Stepwise substitutions in a minibinder against a surface-adhesin E family protein

The target was a surface-adhesin E family protein from Methylopumilus, and the chain used may be one domain of it.

Target sequence: MKKLLLITILLGLSVQSYADWTLVDKDNNNQYFVDLSAIKKEGKTIKVPAYINHNKMTKDAPYLSEGLMMEFDCKHNQLRIVFIAPYKKHDLEGEPDDSMRIDDAKWMKSGNKGLGAMFNKACKV

Starting binder sequence: SKPARLLKAANNIVVPYLLGLADPATAARLRKGKAEHDEMVRRVLAGDTSVTIPDLKAKYNEIAQLV

Backbone model:
Amino acid sequence: MKKLLLITILLGLSVQSYADWTLVDKDNNNQYFVDLSAIKKEGKTIKVPAYINHNKMTKDAPYLSEGLMMEFDCKHNQLRIVFIAPYKKHDLEGEPDDSMRIDDAKWMKSGNKGLGAMFNKACKV
Amino acid sequence: SKPARLLKAANNIVVPYLLGLADPATAARLRKGKAEHDEMVRRVLAGDTSVTIPDLKAKYNEIAQLV
Repeated sequence: MKKLLLITILLGLSVQSYADWTLVDKDNNNQYFVDLSAIKKEGKTIKVPAYINHNKMTKDAPYLSEGLMMEFDCKHNQLRIVFIAPYKKHDLEGEPDDSMRIDDAKWMKSGNKGLGAMFNKACKV
Repeated sequence: SKPARLLKAANNIVVPYLLGLADPATAARLRKGKAEHDEMVRRVLAGDTSVTIPDLKAKYNEIAQLV
């Protein structure tokens, strides 16, 4: 009667405002996100904040997410990682274990999966 | 060495990505390169000064260019 129905009070939704991350791809273990609102033009390339969630840690990769700065050459279909910061929690929560700029990173061919899905989404706009 | 761990983390993203693009001969080279990079990282973390952070960066860049 009244007691059980009163417990069904609408739960307050946690209204959160956070970066406008776009999920661009996923596979069995990973989800790939980009922030299309934070694209920066840098001459003939663009820099795009991105991150990857992992479903579980491994001994070799004791992280659940990595923050990335991607650089895309949209004209030549090339991409590279120029910054990485691994986190022990999903969604870049908490503090990173550490971080690194990868100066002089070499360009890689773009594709349609994973990092390539980030490229396709950012460069098509 | 924190730089060594971070380069391993970056390579753990890059190699699976490149394997999805590679033909079988290139895939074998990618797996060999990853194993070599992982051993170089292990040696740095164990205090072996014959492997340097520039050596790890060079190997990472070599792997990035296999595809």

Every structure here was modelled, and every binding effect was predicted by scoring those modelled interfaces; nothing was measured.

The first step put valine in place of Pro3 and tyrosine in place of Asn12, both on the binder's first helix. The pair was less likely to bind than the parent sequence, by the model. Pro3 had packed against the target's Met100, while Asn12 had only grazed Asp60 and Ala61. The variant's pose was too uncertain to show what replaced those contacts. One possible reason is that the large tyrosine ring sat poorly where a small polar side chain had been. The parent sequence stayed as it was.

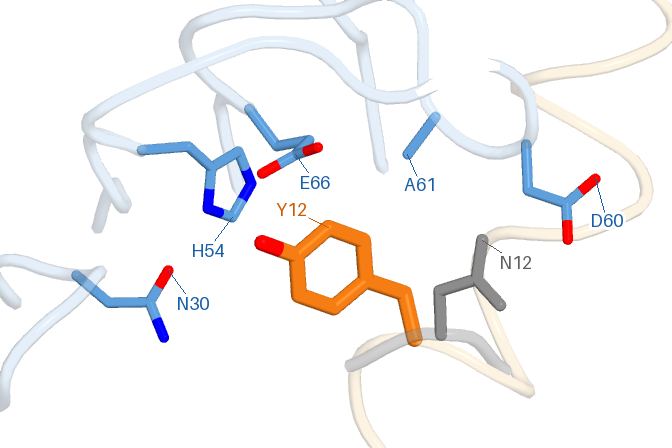
Tyrosine in place of Asn12, with the variant laid onto the earlier design's pose; the old side chain is gray, the new one orange, and target residues Asn30, His54, Asp60, Ala61 and Glu66 blue. In every panel, a dashed line is a polar contact in that particular model; some don't hold up in repeat predictions, and the text doesn't count them.

Next, glutamate was placed at two positions, in place of Pro3 on helix 1 and of Pro54 on helix 3. Predicted binding hardly moved, and the parent sequence was kept. Pro3 packed on the target's Met100, but Pro54 had no lasting contact with the target, so there was probably little to lose at that second site. The new pose was not reliable enough to say what either glutamate did.

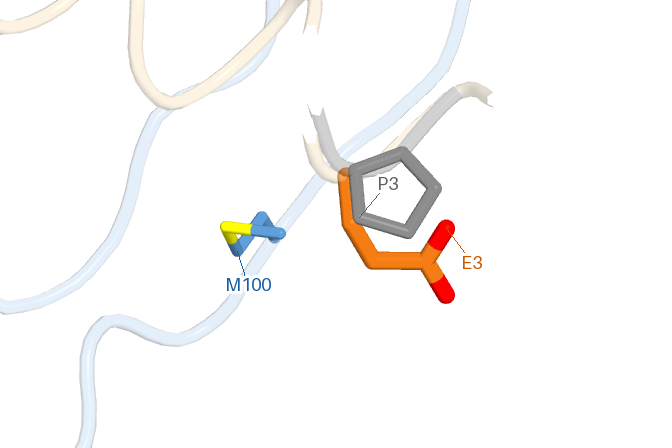
Glutamate in place of Pro3, with the variant laid onto the earlier design's pose, beside the target's Met100.

In the third step, alanine took the place of Arg5 and methionine the place of Leu18, both on helix 1. This double substitution came out behind the parent sequence in the prediction, so it was dropped. Arg5 had only brushed the target's Tyr63, whereas Leu18 had packed on Met108. Alanine is much shorter than arginine and carries no charge, which may have cost that light contact; methionine stays hydrophobic but is more flexible than leucine. The two effects could not be separated, and the variant's own contacts were unclear.

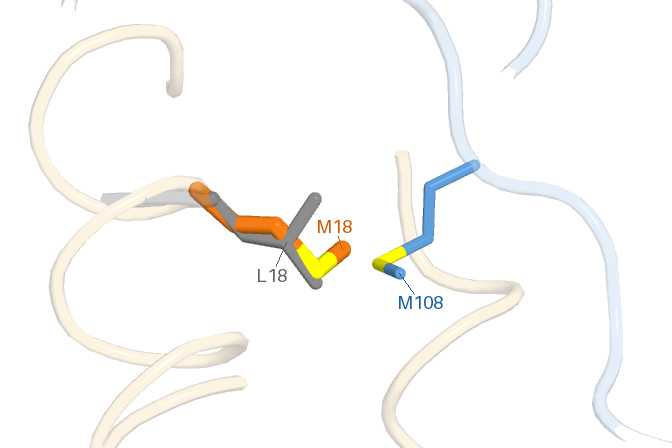
Methionine in place of Leu18, with the variant laid onto the earlier design's pose, beside the target's Met108.

The fourth step combined asparagine in place of Lys2, near the start of helix 1, with glutamate in place of Tyr60 on helix 3. It was predicted to bind more weakly than the parent sequence, which remained in use. Lys2 had formed a salt bridge with the target's Asp98, and Tyr60 had packed on Ile102. Asparagine has no charge to pair with Asp98, and glutamate is a poor match for a greasy isoleucine, so either change may have contributed. The model did not settle on a dependable pose for the variant.

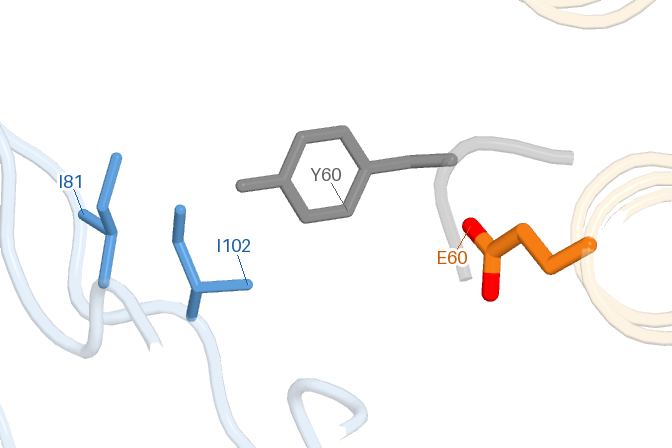
Glutamate in place of Tyr60, with the variant laid onto the earlier design's pose, near the target's Ile81 and Ile102.

Isoleucine in place of Leu21, at the end of helix 1, was then paired with arginine in place of Lys57 on helix 3. The prediction came out level with the parent sequence, which was retained. The binder shifted on the target. Leu21 had packed on Lys109, while Ile21 only skimmed Arg101. Lys57 had made no stable contact, but Arg57 packed on Tyr18 and hydrogen-bonded to Ser37. Gains at one site may have offset losses at the other.

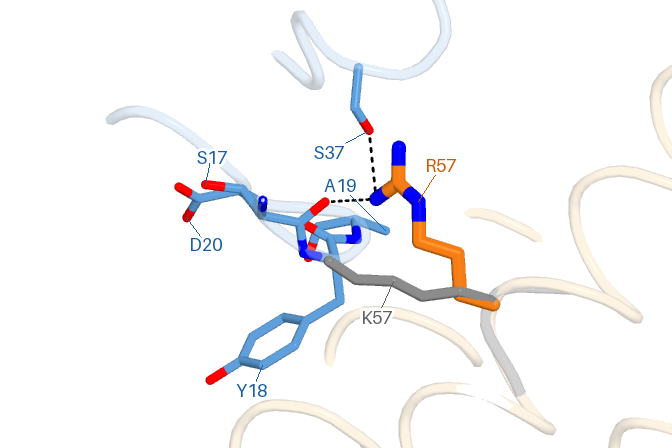
Arginine in place of Lys57, with the old binder laid onto the new pose, near the target's Ser17, Tyr18, Ala19, Asp20 and Ser37.

The sixth step brought in aspartate in place of Pro3 and lysine in place of Pro16, both on helix 1. The pair was predicted to boost binding by a large margin, and it became the new parent sequence. Asp3 still packed on the target's Met100, as Pro3 had. Pro16 had touched nothing steadily, whereas Lys16 formed a salt bridge with Asp27. That pairing of opposite charges is a likely source of some of the gain, though the step did not isolate it. The binder's Asn61 also picked up packing on Ala105.

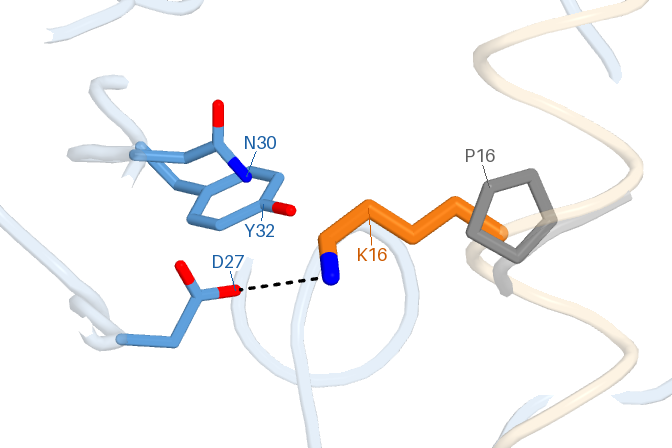
Lysine in place of Pro16, near the target's Asp27, Asn30 and Tyr32.

From this new parent sequence, leucine was tried in place of Lys2 together with tyrosine in place of Leu18. The model rated the variant less likely to bind, and it was not carried forward. The binder settled in a different pose. Lys2 had packed on the target's Asp98, but Leu2 made only slight contact with Asp91 and Glu93. Leu18 had packed on Met108, while Tyr18 hydrogen-bonded to Glu42 instead. An uncharged, greasy leucine has little to offer acidic residues, which may be part of the reason.

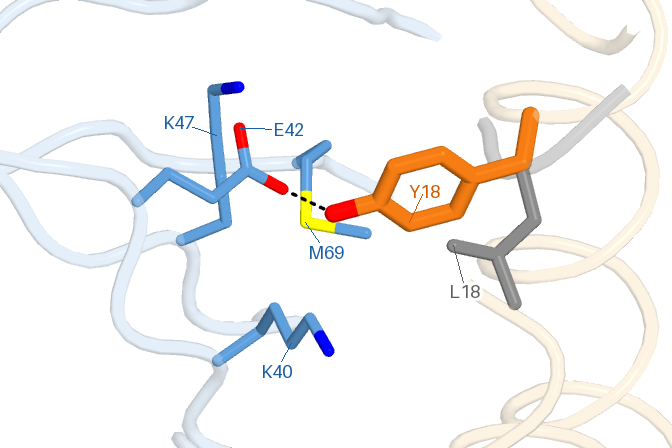
Tyrosine in place of Leu18, with the old binder laid onto the new pose, near the target's Lys40, Glu42, Lys47 and Met69.

Asparagine in place of Lys8 and phenylalanine in place of Leu18 followed, again on helix 1. Predicted binding was strongly diminished, and the parent sequence stood. Lys8 had made a salt bridge with the target's Asp60, and Asn8 kept no stable contact. Leu18 had packed on Met108, but Phe18 merely grazed Glu42 and Met69 in a shifted pose. Asn61 also lost its packing on Ala105. Losing the positive charge opposite Asp60 probably hurt, though the larger ring at position 18 may have done so as well.

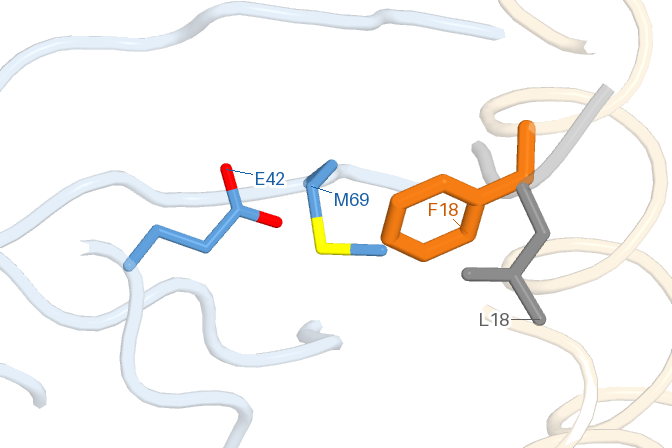
Phenylalanine in place of Leu18, with the old binder laid onto the new pose, near the target's Glu42 and Met69.

The ninth step set valine in place of Leu6 on helix 1 and tryptophan in place of Ala64 on helix 3. The variant came out far behind in the prediction, and the parent sequence was kept. Leu6 had packed on the target's Pro86, Asp98, Ser99 and Met100; Val6 packed on Trp21 instead. Ala64 had rested on Met108. In the new, different pose, Trp64 packed on Ala38, Lys40, Lys47 and Met69, with hydrogen bonds to the backbone of Ala38 and from its own backbone to Lys40. A side chain as big as tryptophan probably could not fit in alanine's old place, so having more contacts elsewhere did not help.

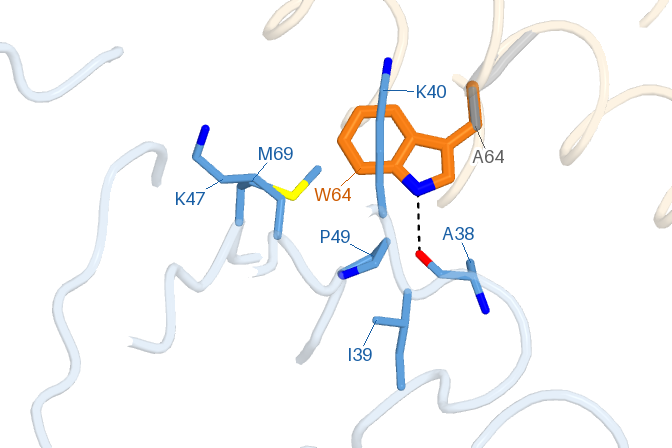
Tryptophan in place of Ala64, with the old binder laid onto the new pose, near the target's Ala38, Ile39, Lys40, Lys47, Pro49 and Met69.

Two neighbouring alanines on helix 1 were changed next, with leucine in place of Ala9 and arginine in place of Ala10. The result was a much weaker predicted binder, and it was set aside. Ala9 had lightly touched the target's Tyr63, Ile84 and Pro86, and Ala10 had lightly touched Ile81, Ile84 and Ile102. Leu9 packed on Trp21, Tyr51 and Leu92, while Arg10 formed a salt bridge with Asp35, a hydrogen bond to Ser37 and packing on Ala38. The pose moved, and Asp3 lost Met100 while Ile13 lost Ile52 and Ile81. Both new side chains were probably too large for a close-fitting stretch of helix.

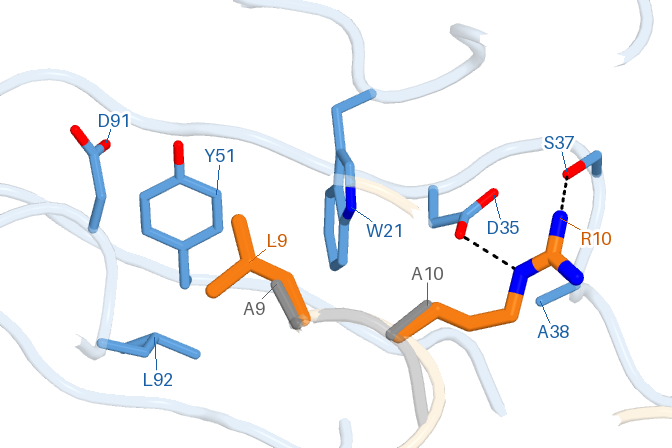
Leucine in place of Ala9 and arginine in place of Ala10, with the old binder laid onto the new pose, near the target's Trp21, Asp35, Ser37, Ala38, Tyr51, Asp91 and Leu92.

At step eleven, glutamate stood in place of Asp3 and glutamine in place of Lys8. The pair was predicted to diminish binding, so the parent sequence went on unchanged. Asp3 had packed on the target's Met100, but Glu3 barely reached it. Lys8 had held a salt bridge with Asp60, whereas Gln8 left only a faint contact there. Glutamine is polar but uncharged, so the missing charge pair offers a plausible explanation. Asn61 also lost its packing on Ala105.

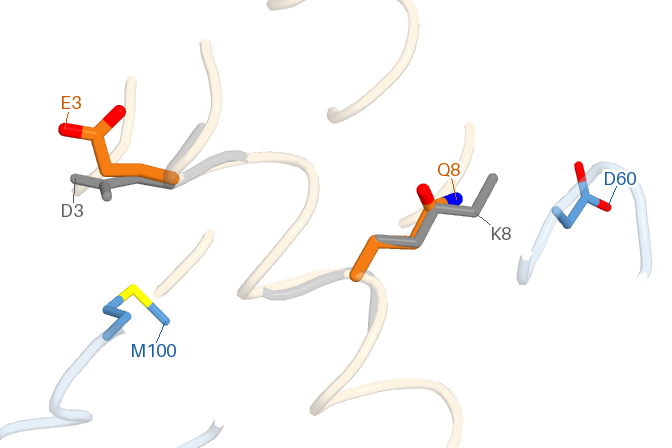
Glutamine in place of Lys8 and glutamate in place of Asp3, near the target's Asp60 and Met100.

The following step used asparagine in place of Asp3 and arginine in place of Lys34 on helix 2. This variant came out well ahead in the prediction and became the parent sequence. Asn3 packed on the target's Met100 just as Asp3 had. Lys34 had made a salt bridge with Asp60, and Arg34 made no steady contact at all. On contacts alone the change looks like a loss, so they do not explain the improvement, and neither substitution can be credited by itself.

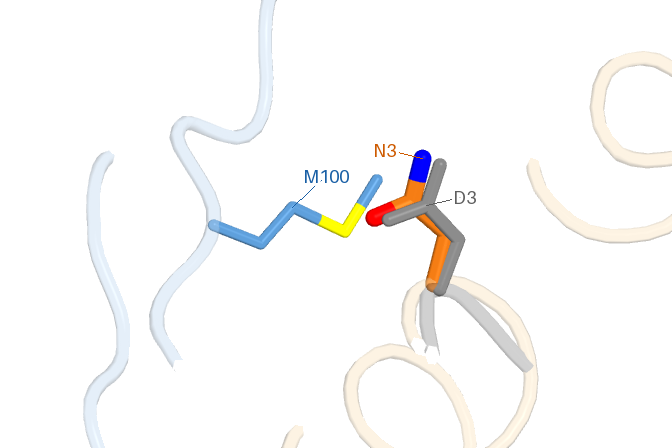
Asparagine in place of Asp3, beside the target's Met100.

Valine in place of Ile13 was then combined with leucine in place of Lys16. The model predicted far weaker binding, and the substitutions were not kept. Ile13 had packed on the target's Ile52, Glu66, Ile81 and Leu115, but Val13 packed only on Gly67. Lys16 had its salt bridge with Asp27, and Leu16 packed on Phe83 instead. The whole binder took up a different pose. Leucine cannot pair with Asp27, and valine is smaller than isoleucine, so both changes may have loosened the original fit.

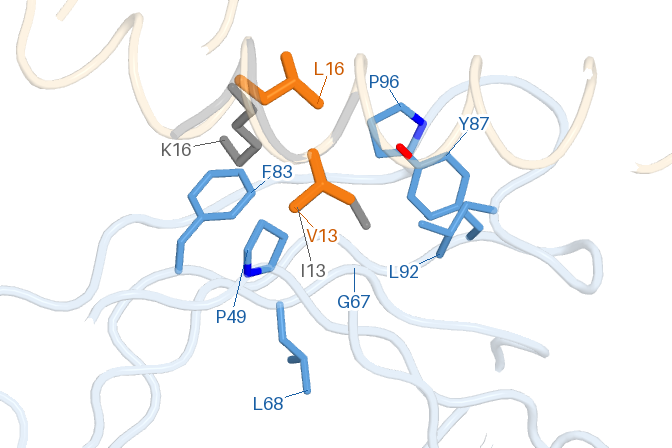
Valine in place of Ile13 and leucine in place of Lys16, with the old binder laid onto the new pose, near the target's Pro49, Gly67, Leu68, Phe83, Tyr87, Leu92 and Pro96.

Tyrosine in place of Lys2 and asparagine in place of Gln65 on helix 3 made up the next step. There was no real change in predicted binding, and the parent sequence was retained. Tyr2 still packed on the target's Asp98, as Lys2 had. Gln65 had packed on Lys106 and hydrogen-bonded to the backbone of Trp107, and the shorter Asn65 held neither contact. The preserved packing at Asp98 may have helped to cover that loss.

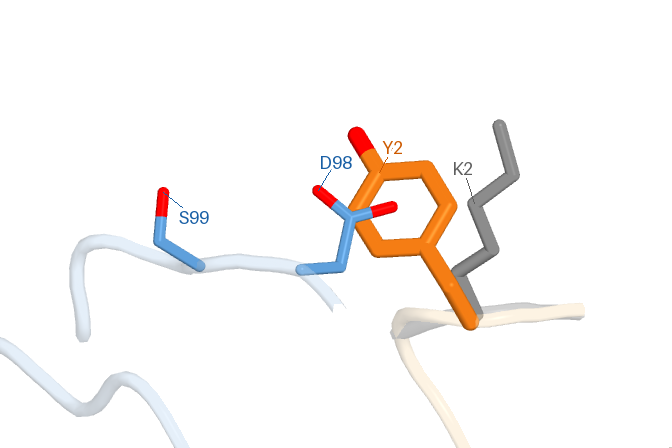
Tyrosine in place of Lys2, near the target's Asp98 and Ser99.

Methionine in place of Leu6 and leucine in place of Ile13 came next, both within helix 1. The variant was much less likely to bind, by the model, and it was dropped. Leu6 had packed on the target's Pro86, Asp98, Ser99 and Met100, while Met6 packed on Trp21, Tyr51 and Asp91. Ile13 had packed on Ile52, Glu66, Ile81 and Leu115, while Leu13 met Gly67 and Phe83. All four side chains are hydrophobic, so a difference in shape is the likelier problem.

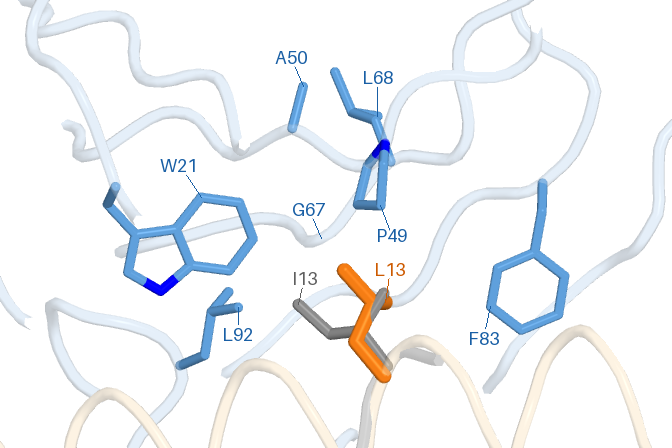
Leucine in place of Ile13, with the old binder laid onto the new pose, near the target's Trp21, Pro49, Ala50, Gly67, Leu68, Phe83 and Leu92.

Phenylalanine in place of Ile13 was then tried with arginine in place of Lys57. Predicted binding fell sharply, and the parent sequence remained in place. Ile13 gave up its usual partners, and in a different pose Phe13 packed on the target's Gly67, Leu68, Phe83, Ala85 and Leu92. Lys57 had scarcely touched Met100, yet Arg57 packed on Asp20, formed a salt bridge with it and hydrogen-bonded to Ser37. The bulky ring was probably too large for isoleucine's site, and the added charge pair did not make up for it.

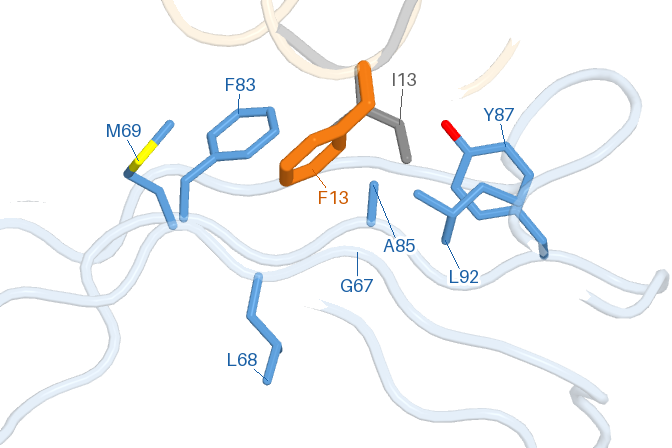
Phenylalanine in place of Ile13, with the old binder laid onto the new pose, near the target's Gly67, Leu68, Met69, Phe83, Ala85, Tyr87 and Leu92.

The best design overall was therefore the parent sequence set at the twelfth step. It differed from the start by asparagine in place of Pro3, lysine in place of Pro16 and arginine in place of Lys34, and it was predicted to bind far more tightly than the starting design.

Final binder sequence: SKNARLLKAANNIVVKYLLGLADPATAARLRKGRAEHDEMVRRVLAGDTSVTIPDLKAKYNEIAQLV

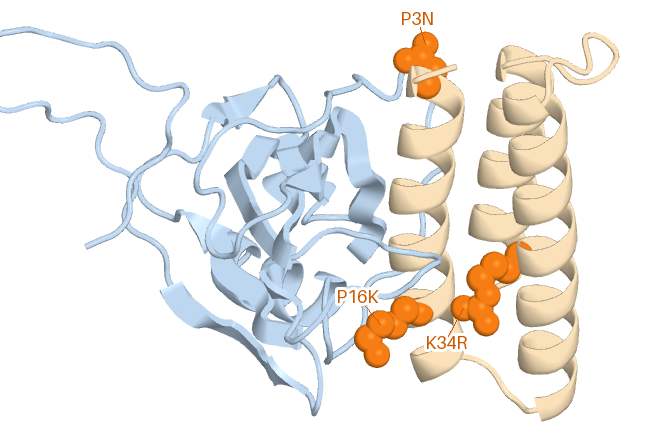
The whole final complex, with the target pale blue, the binder pale orange, and the side chains that differ from the start shown as orange spheres.

Taken together, the predictions favored a binder whose first helix carries most of the interface. At position 13 they favored isoleucine, set among the target's Ile52, Glu66, Ile81 and Leu115; valine, leucine and phenylalanine all came with large predicted losses, though always alongside a second substitution. Leucine was favored at position 6, against Pro86 to Met100, and at position 18, on Met108, with the same caution. Small alanines suited positions 9, 10 and 64, where the bulky replacements came with a moved pose.

Positive charge was favored opposite the target's acidic residues: Lys8 facing Asp60, and Lys16 facing Asp27. Position 2 was more forgiving, since tyrosine held its packing on Asp98 without a predicted loss, while asparagine and leucine appeared only in weaker pairs. Position 3, on Met100, did best with asparagine, but its partner substitutions leave the size of that effect open. Tyr17 and Asn61, which hydrogen-bond to the target's backbone, were never varied, so their importance is only suggested by their contacts.

The predictions advise against oversized side chains in the tight stretches of the helices, against removing the charges that face Asp60 and Asp27, and against counting contacts as proof of improvement. Several variants gained new contacts in a different pose and were still predicted to bind much more weakly.